User: The target is an Sm domain-containing protein from Opisthokonta.

Target sequence: MSTASIPYAGSKISLISKSDIRYVGTLHSINQQDSTVSLEQVRSYGTEGRKKNKSEEISGTDQIYEYIVFRGSDIKDLQVCEAPQRPQVQVPKDPAILGVNIL

Starting minibinder sequence: SEEPEEENILVLIIELLILAKRGESRERIRELAERIRRYLERRGLEERYSWAIRIIDRIARAQ

Predicted structure:
């Protein structure tokens, strides 16, 4: 049984939508029924030169959006910037340790 | 046995990305990549989720 099937809330995610806009936020949830991913504390970085026509470029903003829901089919790219933002657990190199809980 | 019923392909993709970011579990990464490809193929979703295929290919090159 793999524990990796648990949602990875807390990860810092960089997402590019089909509009070529890059969003960065913290992974909040993944909705199986709607095939959506929700990010919280989201900042828009705009199109960052991804548009062929300069007049179509969209600037990033300093505004922080509390919560944005993205449809999986409208994603163009997705990256993990940082593993969960909770304190990073360093796994000791000690054969006596049988497991580590990360909450 | 039958393939797991986790019908949320996004969870698999995100798990794959997290494991790749940590640089661990190379066997698990390969396993997840294969599951994602198979899931998309069986459901005819390759075009709609072509970005996931590109992510898998990018991770494979980084190994």

Expert: All structures and outcomes here come from computation, not from laboratory measurement.

User: What do the binder mutations N8Q and I18V do?

Expert: Predicted affinity stays about the same, so the starting sequence remains the current lead. In the binder's N-terminal loop, Q8 lies against target Q32 as N8 does and adds a hydrogen bond to it. In helix 1, the smaller V18 still meets target Y8 and V80. Both mutations preserve the side chain's character, which may explain the tolerance.

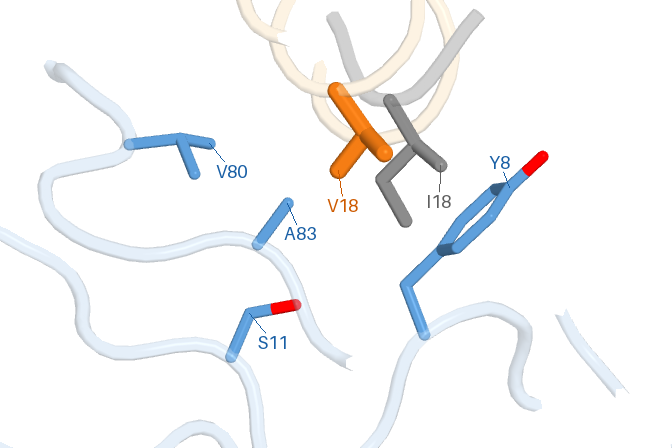
I18V beside target Y8, S11, V80 and A83, with the old side chain gray, the new one orange and target residues blue. These views use one predicted model apiece and draw its polar contacts as dashes; some don't hold up in repeat predictions, and the text doesn't count them.

User: What about R48F with Y49F?

Expert: Computed binding goes down sharply. In the current lead, these helix 3 residues rest on a target loop, R48 against S73 and Y49 against G72. The mutant cannot be placed reliably, so its contacts are unknown. That loop may prefer polar neighbours, but the two mutations cannot be judged separately.

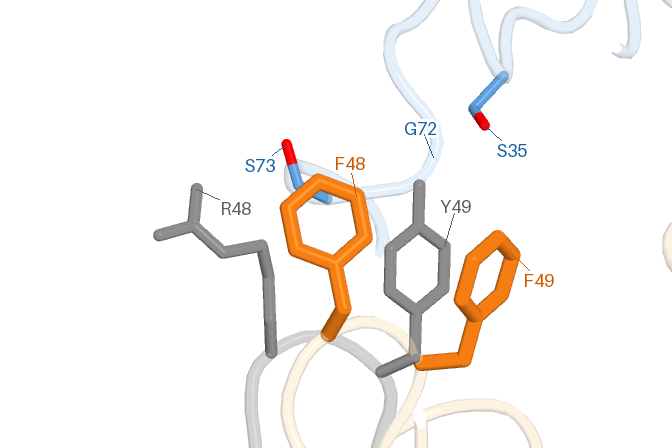
R48F and Y49F with target S35, G72 and S73.

User: How does a design with E7Q and I14A fare?

Expert: The modelled interaction gets much weaker. Binder I14 sits against target L27 and I30, whereas alanine only grazes I30. Binder position 7 also gives up a faint contact with target Q32. Uncovering the hydrophobic strand residues seems the likelier cause, though this design does not isolate it.

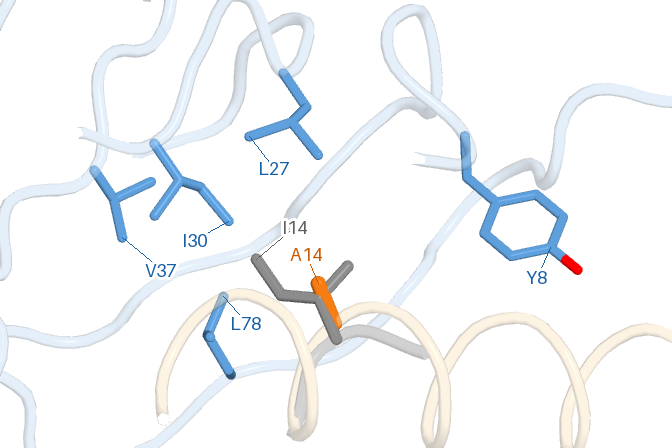
I14A among target Y8, L27, I30, V37 and L78.

User: And N8F together with I18R?

Expert: Predicted affinity falls steeply. Binder F8 loses the contact with target Q32. R18 keeps target V80 and hydrogen-bonds to S11, but leaves Y8. Elsewhere, binder E7 and K21 gain target Q32 and E82, while L10 loses target G72. Both a ring beside a polar loop and a charge at a hydrophobic patch are plausible mismatches.

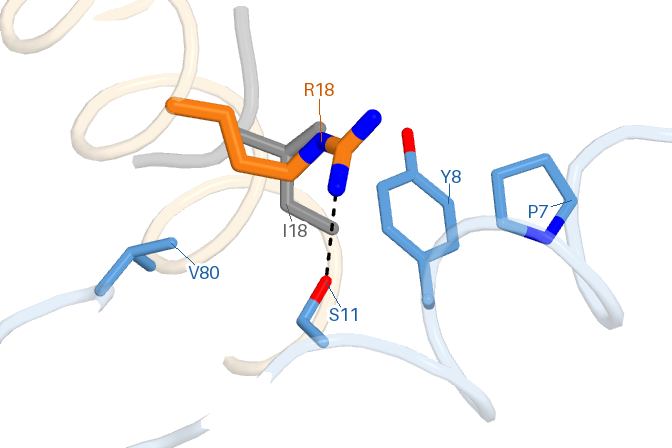
I18R near target P7, Y8, S11 and V80.

User: What happens with E15F and R22L?

Expert: The predicted effect is strongly negative. Before the change, binder E15 leans on target Y8, and R22 brushes target A83 and P84. Afterwards no dependable binding arrangement emerges, so contacts cannot explain the loss. Both mutations swap a charged helix 1 residue for a hydrophobic one, and either could be responsible.

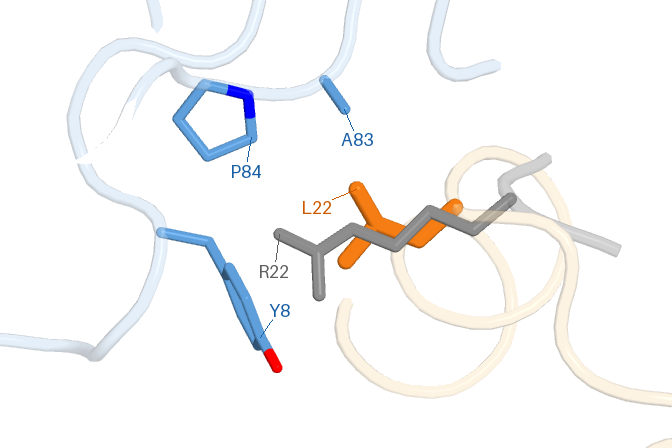
R22L alongside target Y8, A83 and P84.

User: What comes of pairing E7R with I18V?

Expert: Predicted affinity rises, and this design becomes the current lead, carrying both mutations forward. R7 lightly contacts target P7 as well as Q32, and V18 retains target Y8 and V80. The unchanged binder N8 gains hydrogen bonds to target S35 and the Q32 backbone. Reversing the neighbouring charge may help seat the binder's loop, but valine may contribute too, since N8Q could have masked a benefit earlier.

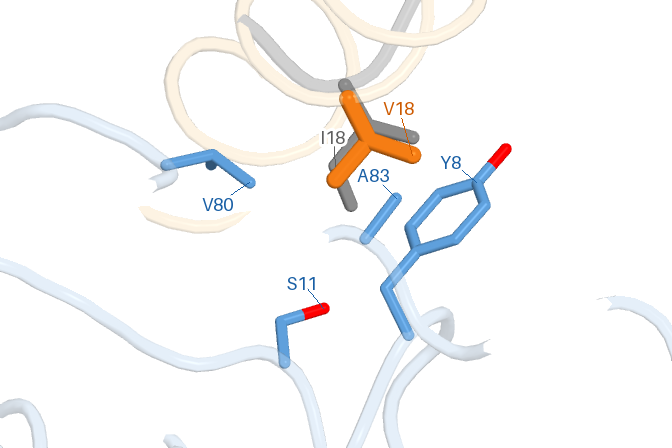
I18V surrounded by target Y8, S11, V80 and A83.

User: How do V11P and R22Q compare with that?

Expert: They are predicted to diminish binding. Binder V11 contacts target P7 and I30, while proline keeps only I30, and binder I14 loses target L27. Q22 settles against target A83, where arginine has only glancing contact. Proline lacks a backbone amide hydrogen and may alter the start of helix 1.

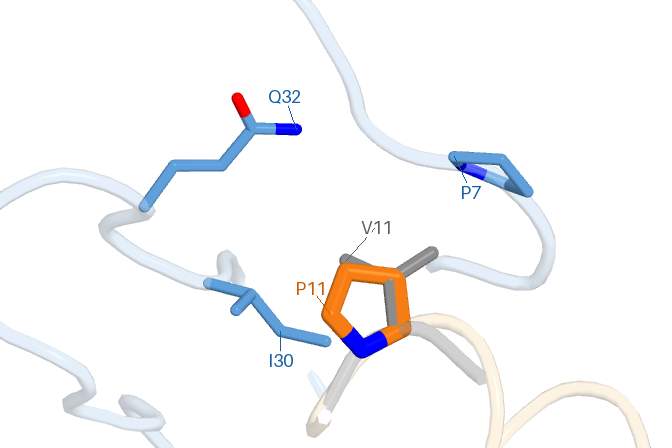
V11P next to target P7, I30 and Q32.

User: What about E27R and R48K?

Expert: Computed binding is essentially unchanged, and the current lead stays. Binder position 27, in helix 2, has no lasting contact with the target with either charge. K48 meets target S73 just as arginine does, suggesting that either long, positively charged side chain serves there.

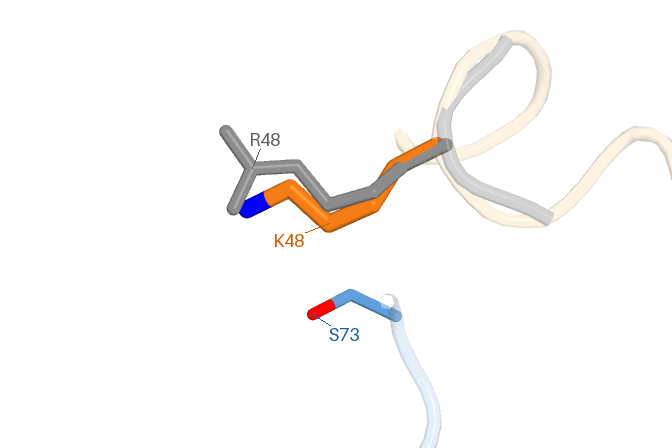
R48K beside target S73.

User: And if R48K comes with R37K?

Expert: The predicted effect is again neutral, so neither mutation is kept. Binder position 37 is another helix 2 site that does not engage the target, and K48 again maintains the contact with target S73.

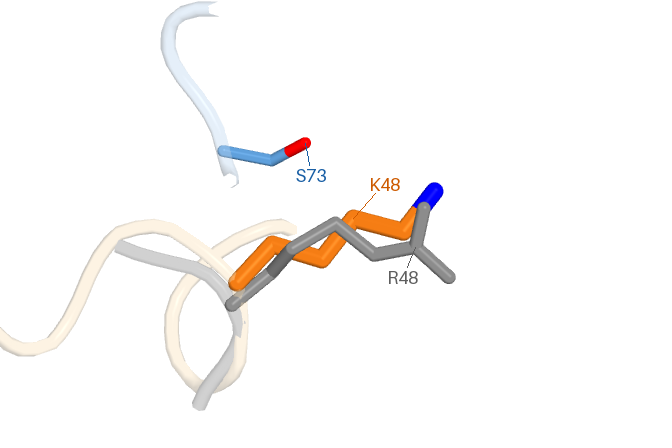
Target S73 with the binder mutation R48K.

User: What do R22W and I55Y do?

Expert: The modelled interaction gets weaker. W22 spreads across target Y8, A83, P84, R86 and P87 and hydrogen-bonds to the P84 backbone, far exceeding arginine's light touch. Binder K21 and W51 also gain target A83 and D77. However, Y55 loses isoleucine's contact with target L78, and binder L10, L17 and Y49 part from target T36, L78 and G72, respectively. Gains at the edge apparently fail to offset losses in the centre.

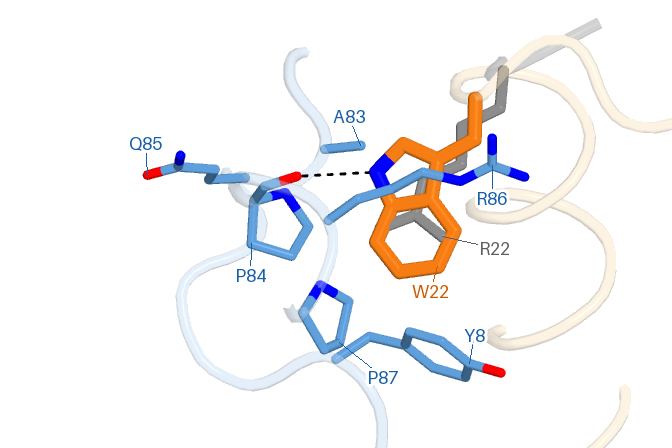
R22W with target Y8 and the stretch from A83 to P87.

User: How about R7F and I13F in the binder?

Expert: Computed binding goes down a long way. F13 reaches target L78 more fully than isoleucine, and binder I55 gains target D77, but F7 drops the light contacts with target P7 and Q32. Binder N8 loses its hydrogen bond to target S35, while L10 and I14 lose target G72 and I30. One or both rings may disturb how helix 1 sits.

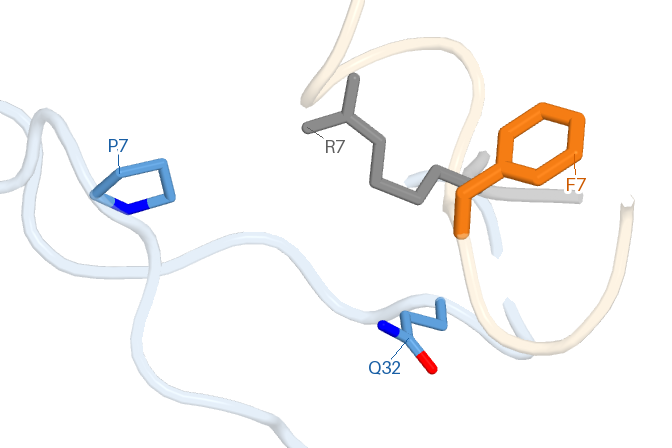
R7F near target P7 and Q32.

User: What is the result of I13V with R22Q?

Expert: Predicted affinity holds roughly level, leaving the current lead in place. Binder V13 skims target L78 much as isoleucine does, and Q22 again rests on target A83. Since R22Q is tolerated here, proline becomes the likelier cause of the earlier loss with V11P and R22Q.

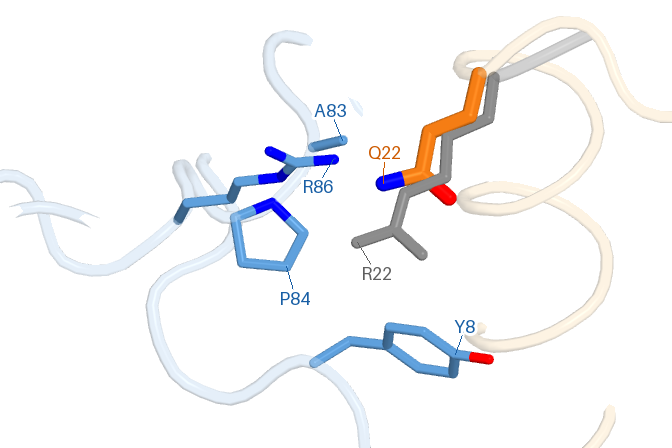
R22Q alongside target Y8, A83, P84 and R86.

User: And L10V plus L17K?

Expert: This pair is predicted to diminish binding greatly. Binder L10 nestles among target I30, S35, T36 and G72, whereas valine contacts V37 and I75 instead. K17 keeps target L78 and V80 and adds Q79, but brings a charge to a hydrophobic surface. Binder N8 trades its hold on target Q32 and S35 for a hydrogen bond to the T36 backbone. Although binder I14 and K21 gain contacts, the rearranged helix 1 seems to fit less well.

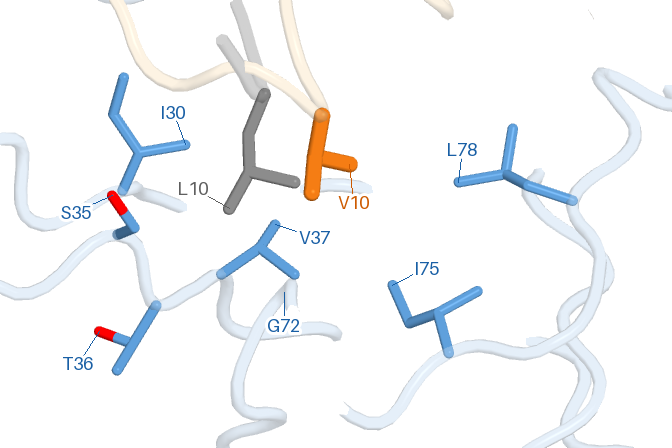
L10V among target I30, S35, T36, V37, G72 and I75.

User: What does a design with L10I and R22F give?

Expert: Predicted affinity falls. I10 keeps target I30 and picks up V37, but abandons S35, T36 and G72. F22 lies against target A83. Isoleucine and valine both branch close to the backbone and both miss those same residues, so leucine's shape probably matters at binder position 10, although neither replacement appears alone.

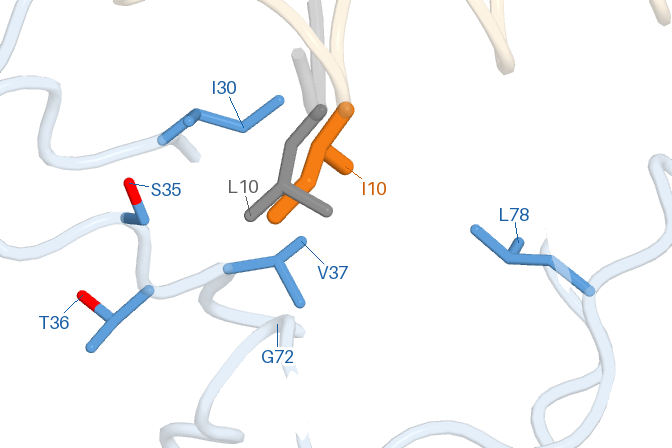
L10I with target I30, S35, T36, V37 and G72.

User: What if N8Q and V11P are combined?

Expert: The predicted effect is negative. Binder Q8 only grazes target Q32, losing asparagine's hydrogen bonds to that residue's backbone and to S35. P11 again lacks the contact with target P7, and binder I14 loses target I30. N8Q appears tolerated in the starting design, where those bonds are absent; here it may carry a cost, or proline may account for the drop.

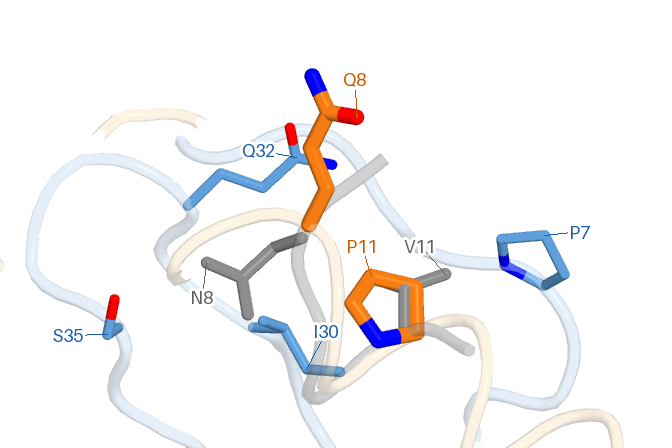
N8Q and V11P beside target P7, I30, Q32 and S35.

User: How about N8I and V11I at the same positions?

Expert: Computed binding goes down. Binder I8 has no side-chain hydrogen bonding ability and disengages, while I11 keeps only a faint touch on target I30. The binder shifts: its E3 and E6 form hydrogen bonds with target S35 and S73, while L10 leaves target S35, T36 and G72. The original pair may help keep helix 1 aligned.

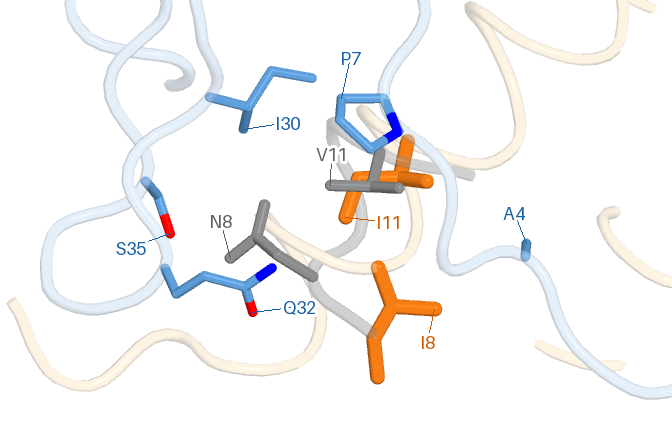
N8I and V11I near target A4, P7, I30, Q32 and S35.

User: What do N8Y and R22V do?

Expert: The modelled interaction gets weaker. The binder's new tyrosine still lies against target Q32 but forms none of asparagine's hydrogen bonds. V22 brushes target A83 and no longer reaches the target's Y8 or P84. Those arginine contacts are marginal, so the missing hydrogen bonds are the more plausible explanation.

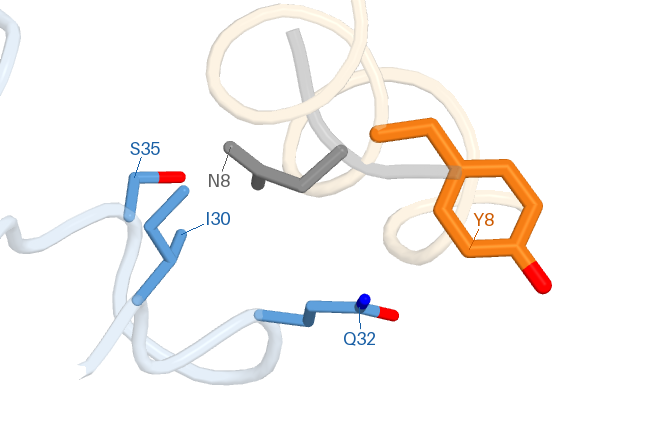
N8Y next to target I30, Q32 and S35.

User: And I9V with I13V?

Expert: These mutations are predicted to boost binding, and both enter the current lead. Each shortens a helix 1 side chain. Binder position 9 has no persistent target contact before or after, V13 loses a faint touch on target L78, and binder I14 loses target L27. The contacts do not explain the gain. I13V with R22Q is neutral, which hints at I9V or the combination without proving either.

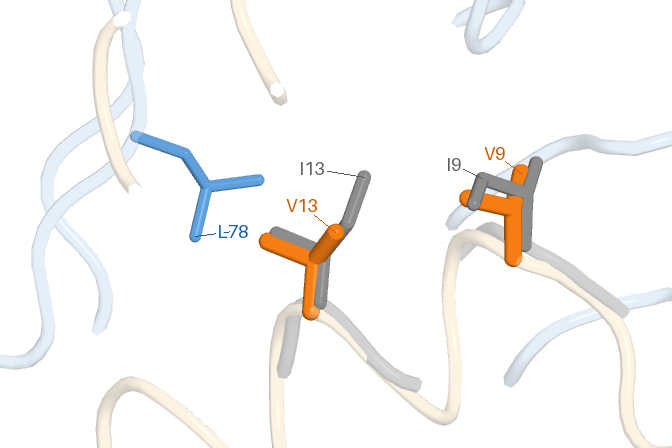
I9V and I13V with target L78.

User: Which design is best overall?

Expert: It is the one carrying E7R, I9V, I13V and I18V, whose predicted affinity is far above that of the start and whose interface is modelled with confidence.

Final sequence: SEEPEERNVLVLVIELLVLAKRGESRERIRELAERIRRYLERRGLEERYSWAIRIIDRIARAQ

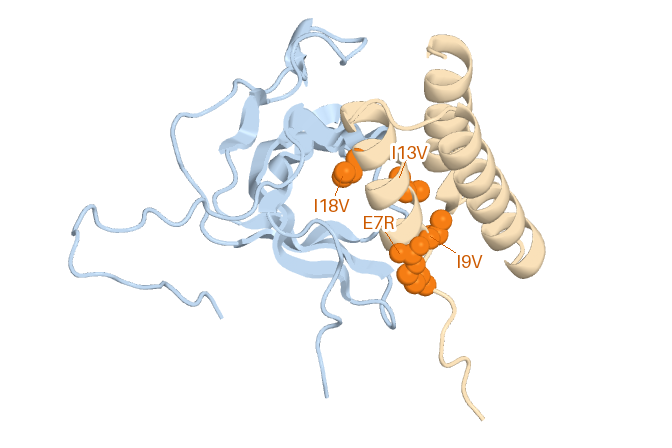
The whole final complex, with the target pale blue, the binder pale orange and side chains that differ from the start as orange spheres.

User: What does this target want from a binder?

Expert: The predictions favor a helix 1 face of moderately sized aliphatic side chains. Binder L10 fits among target I30, S35, T36 and G72, and V11 meets target P7, I30 and Q32. Binder I14, L17 and V18 cover the patch formed by target Y8, L78 and V80. Polar residues border this face: binder N8 hydrogen-bonds to target Q32 and S35, E15 leans on target Y8, and K21 bonds to the backbone of target C81.

In helix 3, binder Y49 lies over target G72 and S73, while W51 bonds to the G72 backbone and contacts target I75, K76 and L78. Binder I55 also meets target L78, R54 bonds to the backbone of target K76, and R58 forms a salt bridge with target D77. K21, W51, R54 and R58 are never varied, so their importance is inferred from the structures alone. Binder position 48 accepts arginine or lysine, and the favored design has arginine at 7 and valines at 9 and 13, despite their little direct contact.

Because the mutations come in pairs, the warnings are tentative. The predictions argue against hydrophobic or aromatic residues at binder position 8, valine or isoleucine at 10, proline at 11, alanine at 14, and positive charges at 17 or 18. Every design that adds an aromatic ring lowers computed binding, even when the ring makes new contacts, so the predictions favor preserving the central fit over adding bulk around it.